Biochemist: A methionine sits amid acidic side chains at this site on acyl carrier protein from Paraburkholderia.

The target sequence is: MIETAVQKAIALQFGLGDASVNLDAPLSEYDADSLDLVELVMTIEDELDIEIPDDEFGDITLGTKLAGLTGRKLVEIATKFKG

The starting minibinder is: SPEERRQAIAYADRLTQKFANLLRMTAAILIADPNLTADETIQLVSDLANAKLDRMQEVFSGLGLTQGEIEERKQFIREVFEEVEAEIKRKKNN

The two are predicted to dock like this:
């Protein structure tokens, strides 16, 4: 459920086919920037009907931290707030 | 439809606020970094803000916001950067 929602959100954000989303791939493979991350988080929040605090993403907007961020990490964060 | 427009405005406001919060949080992290000068910190935050204003133009235009509505939200981000710049100068130049 949560994994599928995150995979779908990534596919939607970056125009990928459903089968191409690897949760263990860094988002930098899609040339993601901080605005992409914000949009991605909003899509996940809407799909799961949750609110993810912005401080979960503190220093991720710095280039090297965003480059290492994966869909798996987003699943972990979303799980904390799904209840 | 009126509902679709209301949803587009709400989405734009949500995105604008999240981006503003991320700018503030990034600034707080960089202010705390003892290896960065005030000028270096301002430049890093400035690059983030400016690079994304053009993306906001594209996204909000695609949602159907008017140019006035778009510029209003972009101006809000510029004002957040000015607030952050002042804070950087205060905390790293003293």
């Amino acid at each position: 459920m949560i994994e599928t929602a995150v995979q779908k959100a990534i596919a939607l954000q970056f125009g990928l086919g459903d089968a191409s989303v690897n949760l263990d791939a860094p988002l930098s493979e899609y040339d993601a920037d901080s605005l992409d991350l914000v949009e991605l988080v909003m899509t996940i929040e809407d799909e799961l009907d949750i609110e993810i605090p912005d401080d979960e993403f503190g220093d991720i907007t710095l280039g090297t931290k965003l480059a290492g961020l994966t869909g798996r990490k987003l699943v972990e964060i979303a799980t904390k707030f799904k209840g | 439809s009126p509902e679709e427009r209301r949803q587009a405005i709400a989405y734009a406001d949500r995105l604008t606020q999240k981006f503003a919060n991320l700018l503030r949080m990034t600034a707080a992290i960089l202010i705390a970094d003892p290896n960065l000068t005030a000028d270096e910190t301002i430049q890093l935050v400035s690059d983030l803000a400016n690079a994304k204003l053009d993306r906001m133009q594209e996204v909000f235009s695609g949602l159907g916001l008017t140019q006035g509505e778009i510029e209003e939200r972009k101006q809000f981000i510029r004002e957040v950067f000015e607030e952050v710049e002042a804070e950087i100068k205060r905390k790293k130049n003293n």

How do they meet?

Structural biologist: That methionine is the target's Met42, and the binder's first helix surrounds it with Tyr11, Arg14, Leu15 and Lys18. From the second helix, Arg55 forms salt bridges with the target's Asp33, Asp36 and Glu39. All structures and binding changes here are computational predictions, not experimental observations.

Biochemist: The binder's Lys18 lies against target Val38 and Met42 and pairs with Glu45 and Asp54. What does K18R do?

Structural biologist: It is computed to be favorable and becomes the baseline. Arg18 keeps both salt bridges and the Val38 contact, leaves Met42, and adds a hydrogen bond to the backbone of target Ile52. Its broad guanidinium group probably reaches more oxygen atoms than lysine's amine can.

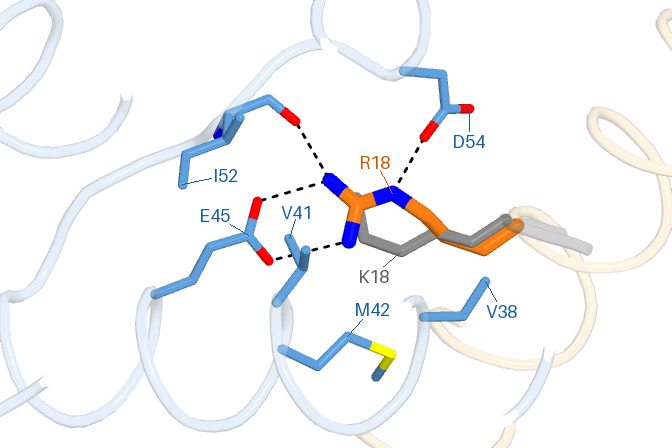
K18R, with the old side chain gray, the new one orange, and target residues including Glu45, Ile52 and Asp54 blue. Only one of the repeated predictions is pictured each time, with dashes for its possible hydrogen bonds; the text follows the consensus of the predictions, so the two can differ.

Biochemist: Ala51, in the binder's second helix, only grazes target Leu35. What about A51L?

Structural biologist: That mutation is computed to be unfavorable, so alanine stays. Leu51 finds no stable partner on the target, and binder Phe19 loses contact with target Leu35 and Val38 while Leu15 picks them up. The extra bulk may disturb neighboring packing.

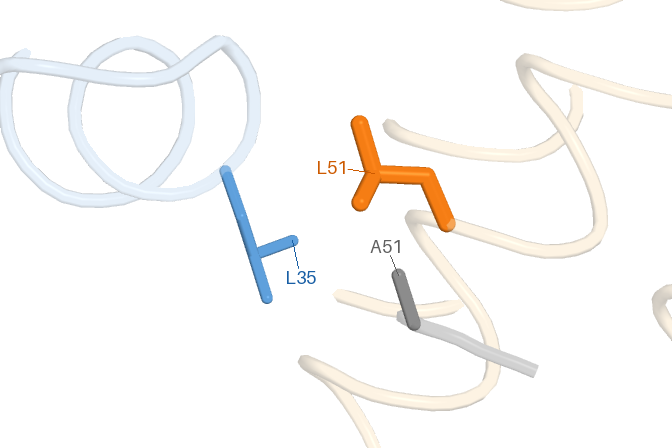
A51L beside the target's Leu35.

Biochemist: L44K and L53E replace two second-helix leucines, neither in steady contact with the target. How do they fare?

Structural biologist: Together they are computed to be favorable, and both join the baseline. Lys44 just brushes target Gly63, and Glu53 makes no lasting contact. Binder Tyr11 gains a hydrogen bond to target Glu39 and Leu15 gains packing, although Arg55 loses its Glu39 salt bridge and Leu35 contact. These mixed shifts explain little, and neither mutation can be credited alone.

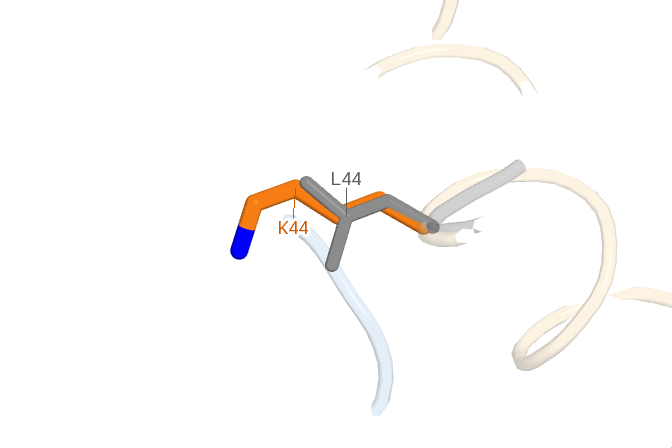
L44K, with the old binder overlaid on the new pose and no target residue near enough to draw.

Biochemist: Tyr11 now touches target Glu39 and Met42, while Arg18 engages Val38, Glu45, Asp54 and the Ile52 backbone. What happens with Y11H and R18K?

Structural biologist: This variant is computed to be unfavorable and is dropped. Both new residues touch Met42, and Lys18 keeps the salt bridges, but the hydrogen bonds to Glu39 and the Ile52 backbone disappear, along with some packing by binder Leu15. That fits the earlier preference for arginine, though histidine may share the cost.

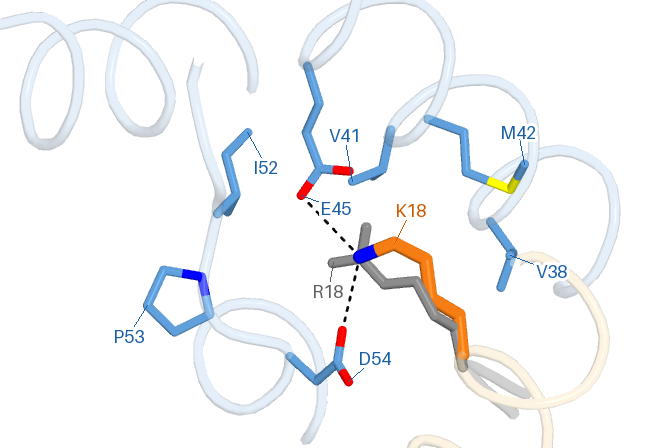
R18K among target residues including Val38, Glu45, Ile52 and Asp54.

Biochemist: R18W changes that same arginine, and comes with L30Y, where the binder's leucine rests on target Leu62. What is the prediction?

Structural biologist: The pair is computed to be strongly unfavorable, and the baseline stands. The binder cannot be placed reliably, so there are no new contacts to interpret. Putting a bulky, neutral ring between the target's Glu45 and Asp54 is a plausible cause, but Tyr30 could contribute.

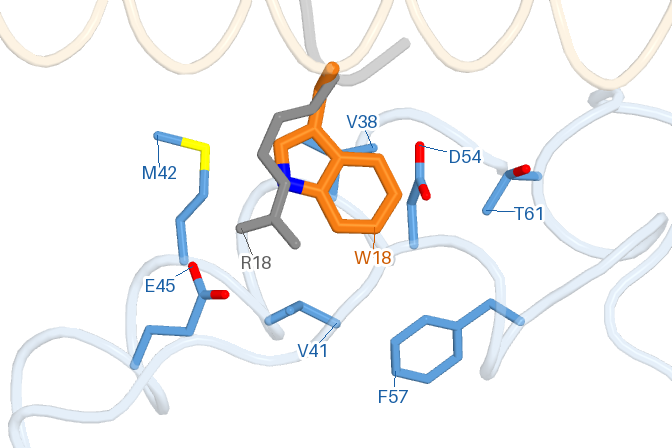
R18W with target residues including Val38, Met42, Glu45 and Asp54.

Biochemist: What about D39S and A51D in the second helix, plus T66S in a loop? None of the original residues consistently touches the target.

Structural biologist: They are computed to be about neutral and are not kept. The replacements make no steady contacts either, which probably explains it, although binder Arg55 regains its contact with target Leu35.

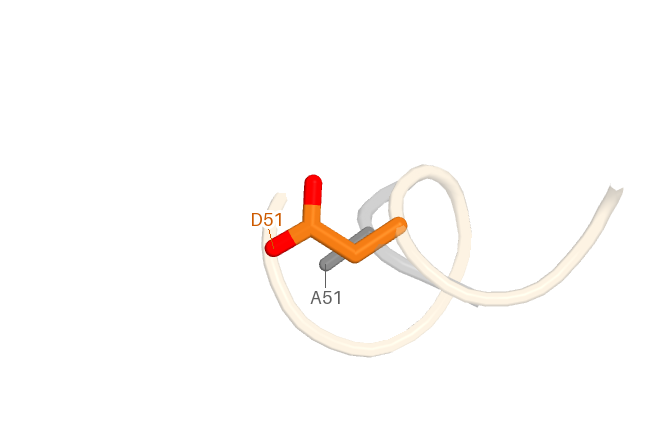
A51D, with no target residue close enough to show.

Biochemist: Binder Leu15 contacts target Leu35, Val38, Glu39 and Met42, Leu22 sits on Phe57 and Thr61, and Asp47 skims Thr64. How do L15Y, L22G and D47N perform?

Structural biologist: The combination is computed to be unfavorable by a wide margin and is discarded. Tyr15 hydrogen-bonds to Glu39 and keeps Met42 but leaves Leu35 and Val38. Gly22 offers only a backbone hydrogen bond to Thr61, and Asn47 has no stable contact. Lost nonpolar packing likely outweighs the new polar bonds, and glycine may also weaken the helix.

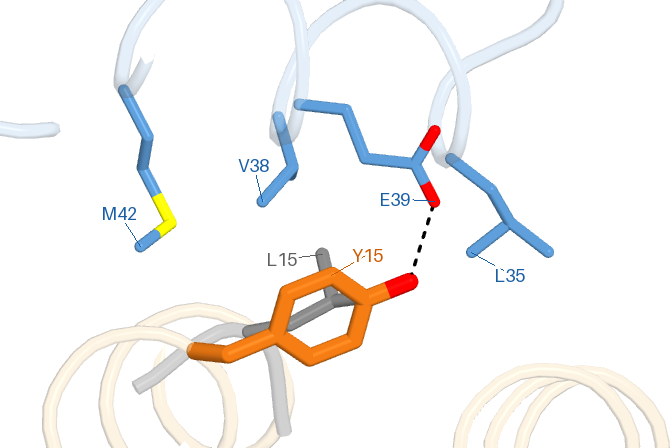
L15Y facing the target's Leu35, Val38, Glu39 and Met42.

Biochemist: Take R18Q, I29N and V59R. Arg18 has its polar network, Ile29 lies on target Gly58, Asp59 and Leu62, and Val59 scarcely reaches target Glu39.

Structural biologist: These are computed to be unfavorable, so none is retained. Gln18 touches Val38 and Met42 but forms neither the salt bridges nor the backbone bond. Asn29 hydrogen-bonds to the Gly58 backbone while losing Asp59 and Leu62. Arg59 does pair with Glu39, but that apparently cannot make up for the losses.

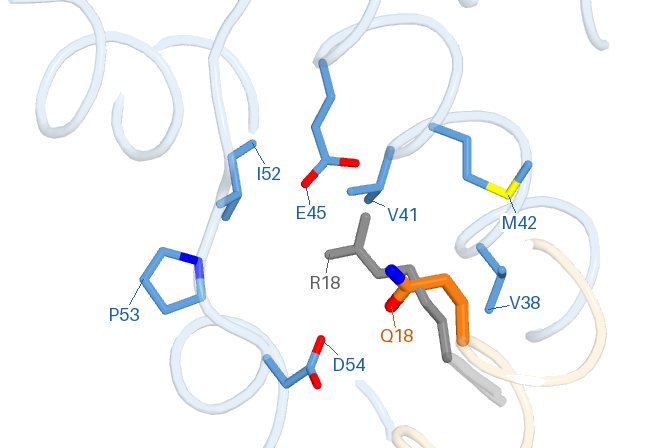
R18Q near target residues including Val38, Met42, Glu45 and Asp54.

Biochemist: Binder Thr26 hydrogen-bonds to target Thr61 and touches Leu62, while Lys44 and Val59 graze Gly63 and Glu39, respectively. What follows from T26M, K44Y and V59Y?

Structural biologist: The effect is computed to be strongly unfavorable, leaving the baseline unchanged. Met26 keeps Leu62 but loses the Thr61 bond, Tyr44 has no steady partner, and Tyr59 leans on Glu39. Binder Tyr11 loses its Glu39 bond, and Leu30 comes away from Leu62. Larger side chains may disrupt the fit, though their individual effects cannot be separated.

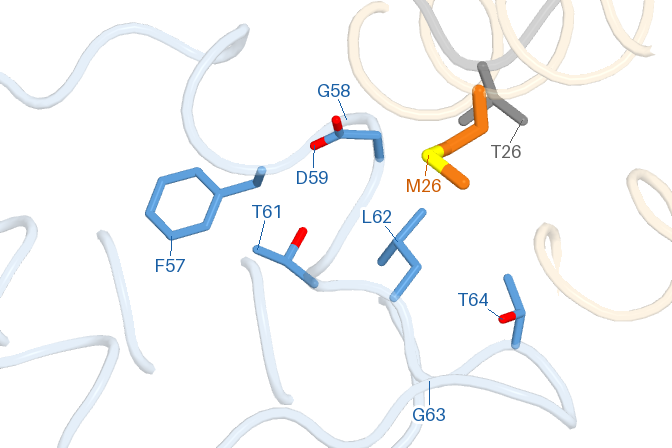
T26M along the target stretch from Phe57 to Thr64.

Biochemist: And A51D alone, where the baseline's alanine has no regular target contact?

Structural biologist: It is computed to be essentially neutral and is not adopted. Asp51 makes no steady contact either, so its charge probably stays clear of the target's acids.

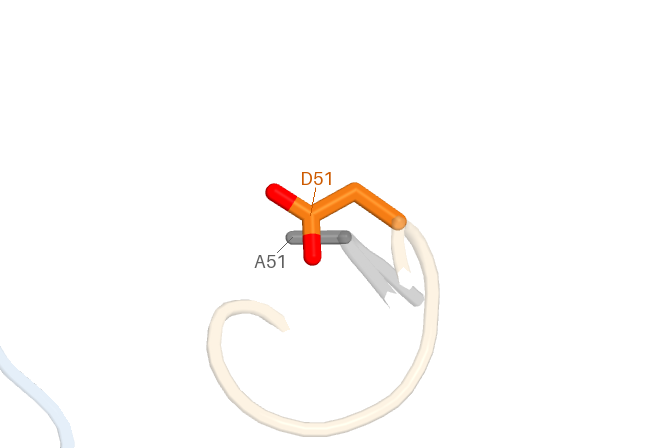
A51D on its own, with no target residue within drawing range.

Biochemist: Consider D39S, K52I and E72R. Binder Lys52 lies against target Asp33, Ser34 and Leu35, whereas Asp39 and the third helix's Glu72 have no stable target partners.

Structural biologist: This set is computed to be favorable, and all three enter the baseline. The binder's new Ile52 touches only Leu35. Elsewhere, Phe19 gains target Val38, Leu22 gains Ser34 and Arg55 gains Leu35, while Tyr11 loses its Glu39 bond and Leu15 leaves Leu35 and Val38. Repacking may help, as may a more positive net charge opposite an acidic target, but no single mutation is isolated.

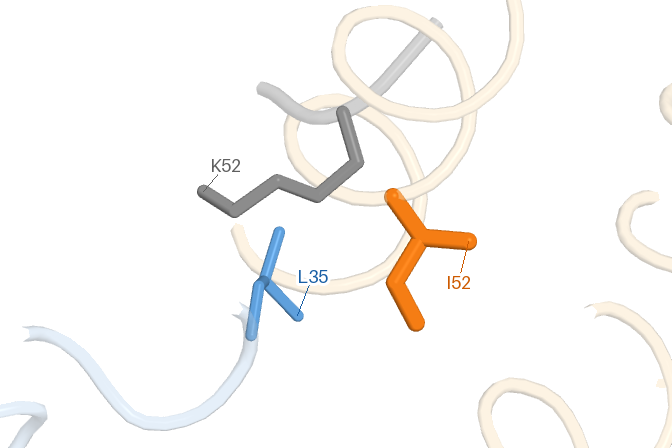
K52I beside target Leu35, with the old binder superimposed on the new pose.

Biochemist: With the binder's Ile52 resting on Leu35, what does I52T do?

Structural biologist: The change is computed to be roughly neutral, and isoleucine stays. Thr52 hardly reaches Leu35, which suggests that close packing from this position is dispensable.

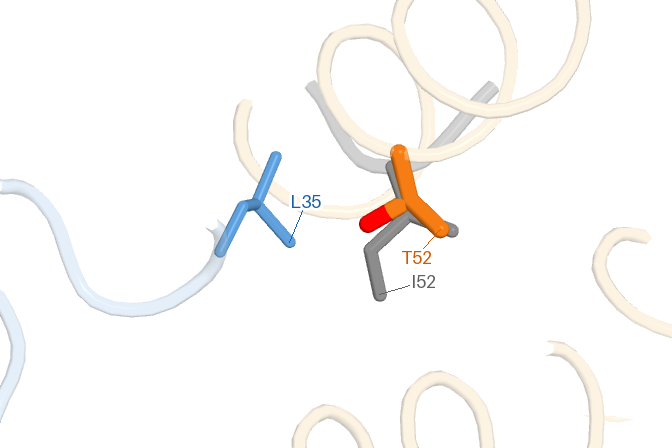
I52T next to the target's Leu35.

Biochemist: Binder Ile29 now contacts only target Leu62. How about I29A?

Structural biologist: That too is computed to be about neutral, so the baseline holds. Ala29 still touches Leu62, and isoleucine's additional carbons seem to contribute little.

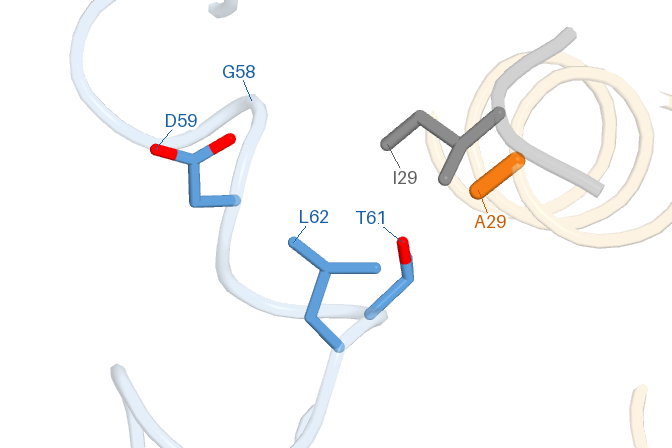
I29A with the target's Gly58, Asp59, Thr61 and Leu62.

Biochemist: Binder Arg14 touches target Met42, hydrogen-bonds to its backbone, and pairs with Glu45 and Asp46. Leu48 brushes Ser34 and Leu35, and Ala51 brushes Leu35. What of R14K, L48F and A51G?

Structural biologist: The variant is computed to be unfavorable and is set aside. Lys14 keeps the Met42 packing and Glu45 bridge but loses Asp46 and the backbone bond. Phe48 settles against Leu35, which Gly51 only skims, and binder Leu22 loses target Thr61. The thinner polar network is a likely cost, as at position 18, though the other mutations may matter.

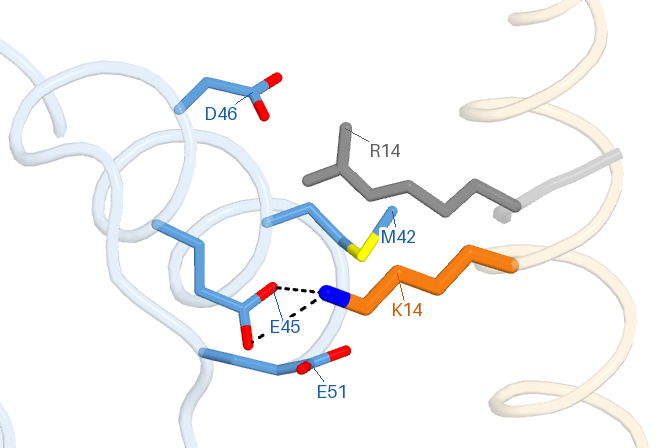
R14K opposite the target's Met42, Glu45, Asp46 and Glu51.

Biochemist: Y11E, R14V and L22W alter that arginine again, along with Tyr11 on target Met42 and Leu22 on Ser34 and Thr61. What results?

Structural biologist: They are computed to be strongly unfavorable and are not carried forward. Glu11 loses steady contact and brings negative charge toward an acidic surface. Val14 retains only the Met42 packing. Trp22 spreads across target Ser34, Val38, Asp54, Phe57 and Thr61, but broader contact apparently does not offset the losses, and might itself crowd the site.

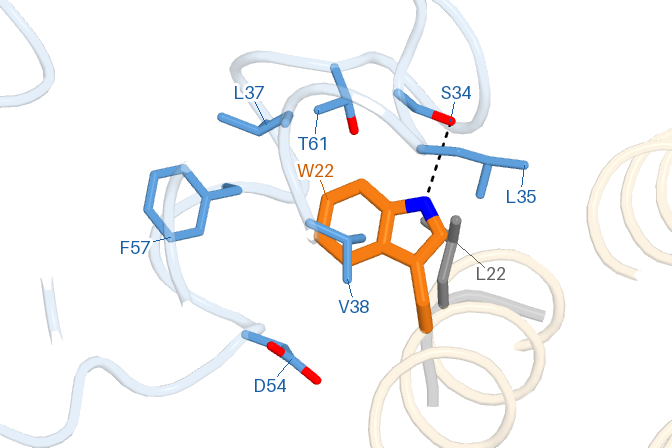
L22W among target residues including Ser34, Val38, Asp54, Phe57 and Thr61.

Biochemist: Back at binder Ile29, which rests on Leu62, what does I29Y give?

Structural biologist: It is computed to be close to neutral, so Ile29 remains. Tyr29 reaches target Thr64 as well as Leu62, and binder Thr26 gains contact with Leu62. With alanine and tyrosine both tolerated, size seems unimportant here.

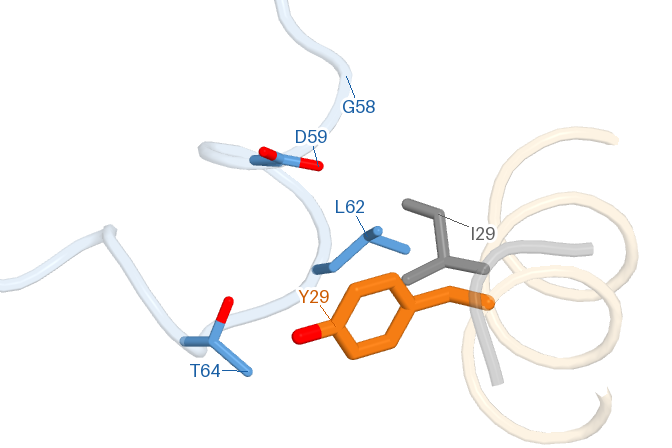
I29Y near the target's Gly58, Asp59, Leu62 and Thr64.

Biochemist: How do Y11G, R14Y and L48F fare? Tyr11 and Arg14 both touch target Met42, Arg14 also holds Glu45 and Asp46, and Leu48 grazes Ser34 and Leu35.

Structural biologist: This combination is computed to be highly unfavorable and is rejected. Gly11 scarcely meets Met42. Tyr14 lies against Met42 and Glu45 and hydrogen-bonds to the latter, but both salt bridges and the backbone bond are gone. Phe48 again contacts Leu35. Uncovering Met42 and removing a positive charge probably both hurt.

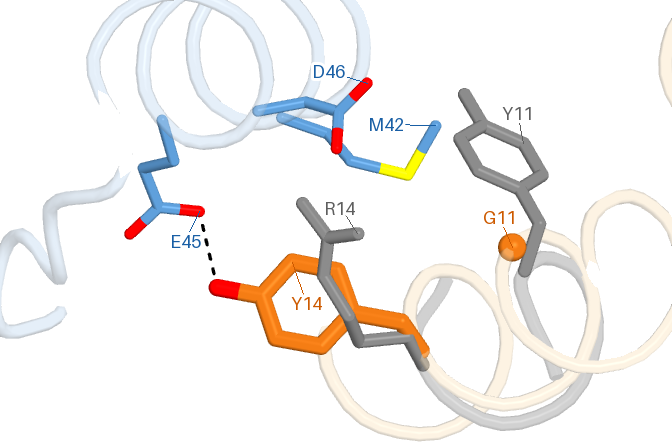
R14Y and Y11G with the target's Met42, Glu45 and Asp46.

Biochemist: Which design comes out best overall?

Structural biologist: The one carrying K18R, D39S, L44K, K52I, L53E and E72R. Its binding is computed to be far more favorable than the starting design's, and its interface is predicted with confidence.

Its sequence is: SPEERRQAIAYADRLTQRFANLLRMTAAILIADPNLTASETIQKVSDLANAIEDRMQEVFSGLGLTQGEIERRKQFIREVFEEVEAEIKRKKNN

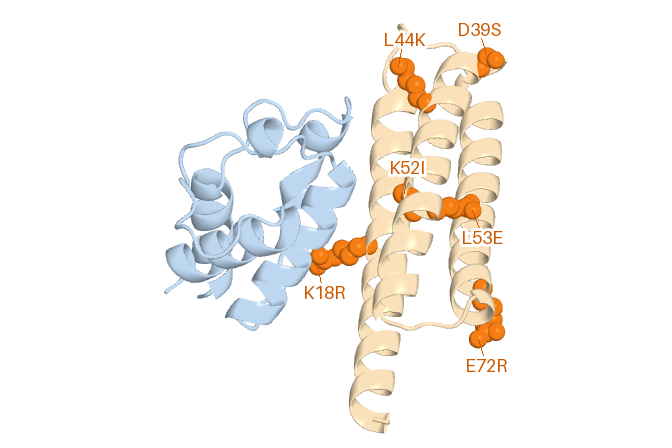
The whole final complex, with the target pale blue, the binder pale orange, and side chains that differ from the start as orange spheres.

Biochemist: So what does this target want from a binder?

Structural biologist: The predictions favor a helix with arginines at positions 14 and 18, which together pair with the target's Glu45, Asp46 and Asp54 and hydrogen-bond to its backbone. The evidence is cleanest at 18, where arginine beats lysine as a single mutation; position 14 changes only alongside others.

They also favor nonpolar packing around those charges: binder Tyr11 and Leu15 on target Met42, Phe19 on Leu35 and Val38, and Leu22 against Ser34 and Thr61. Binder Asn21 and Met25 meet target Asp54, and Arg55 pairs with Asp33, Asp36 and Glu39, although no variant tests those three residues or Phe19. Binder position 29 accepts alanine or tyrosine, and 52 accepts threonine.

The predictions argue against leucine at binder position 51 and, judging from combined mutations, against replacing either first-helix arginine at the interface, cutting packing residues down to glycine, or trading established hydrogen bonds and salt bridges for bulk.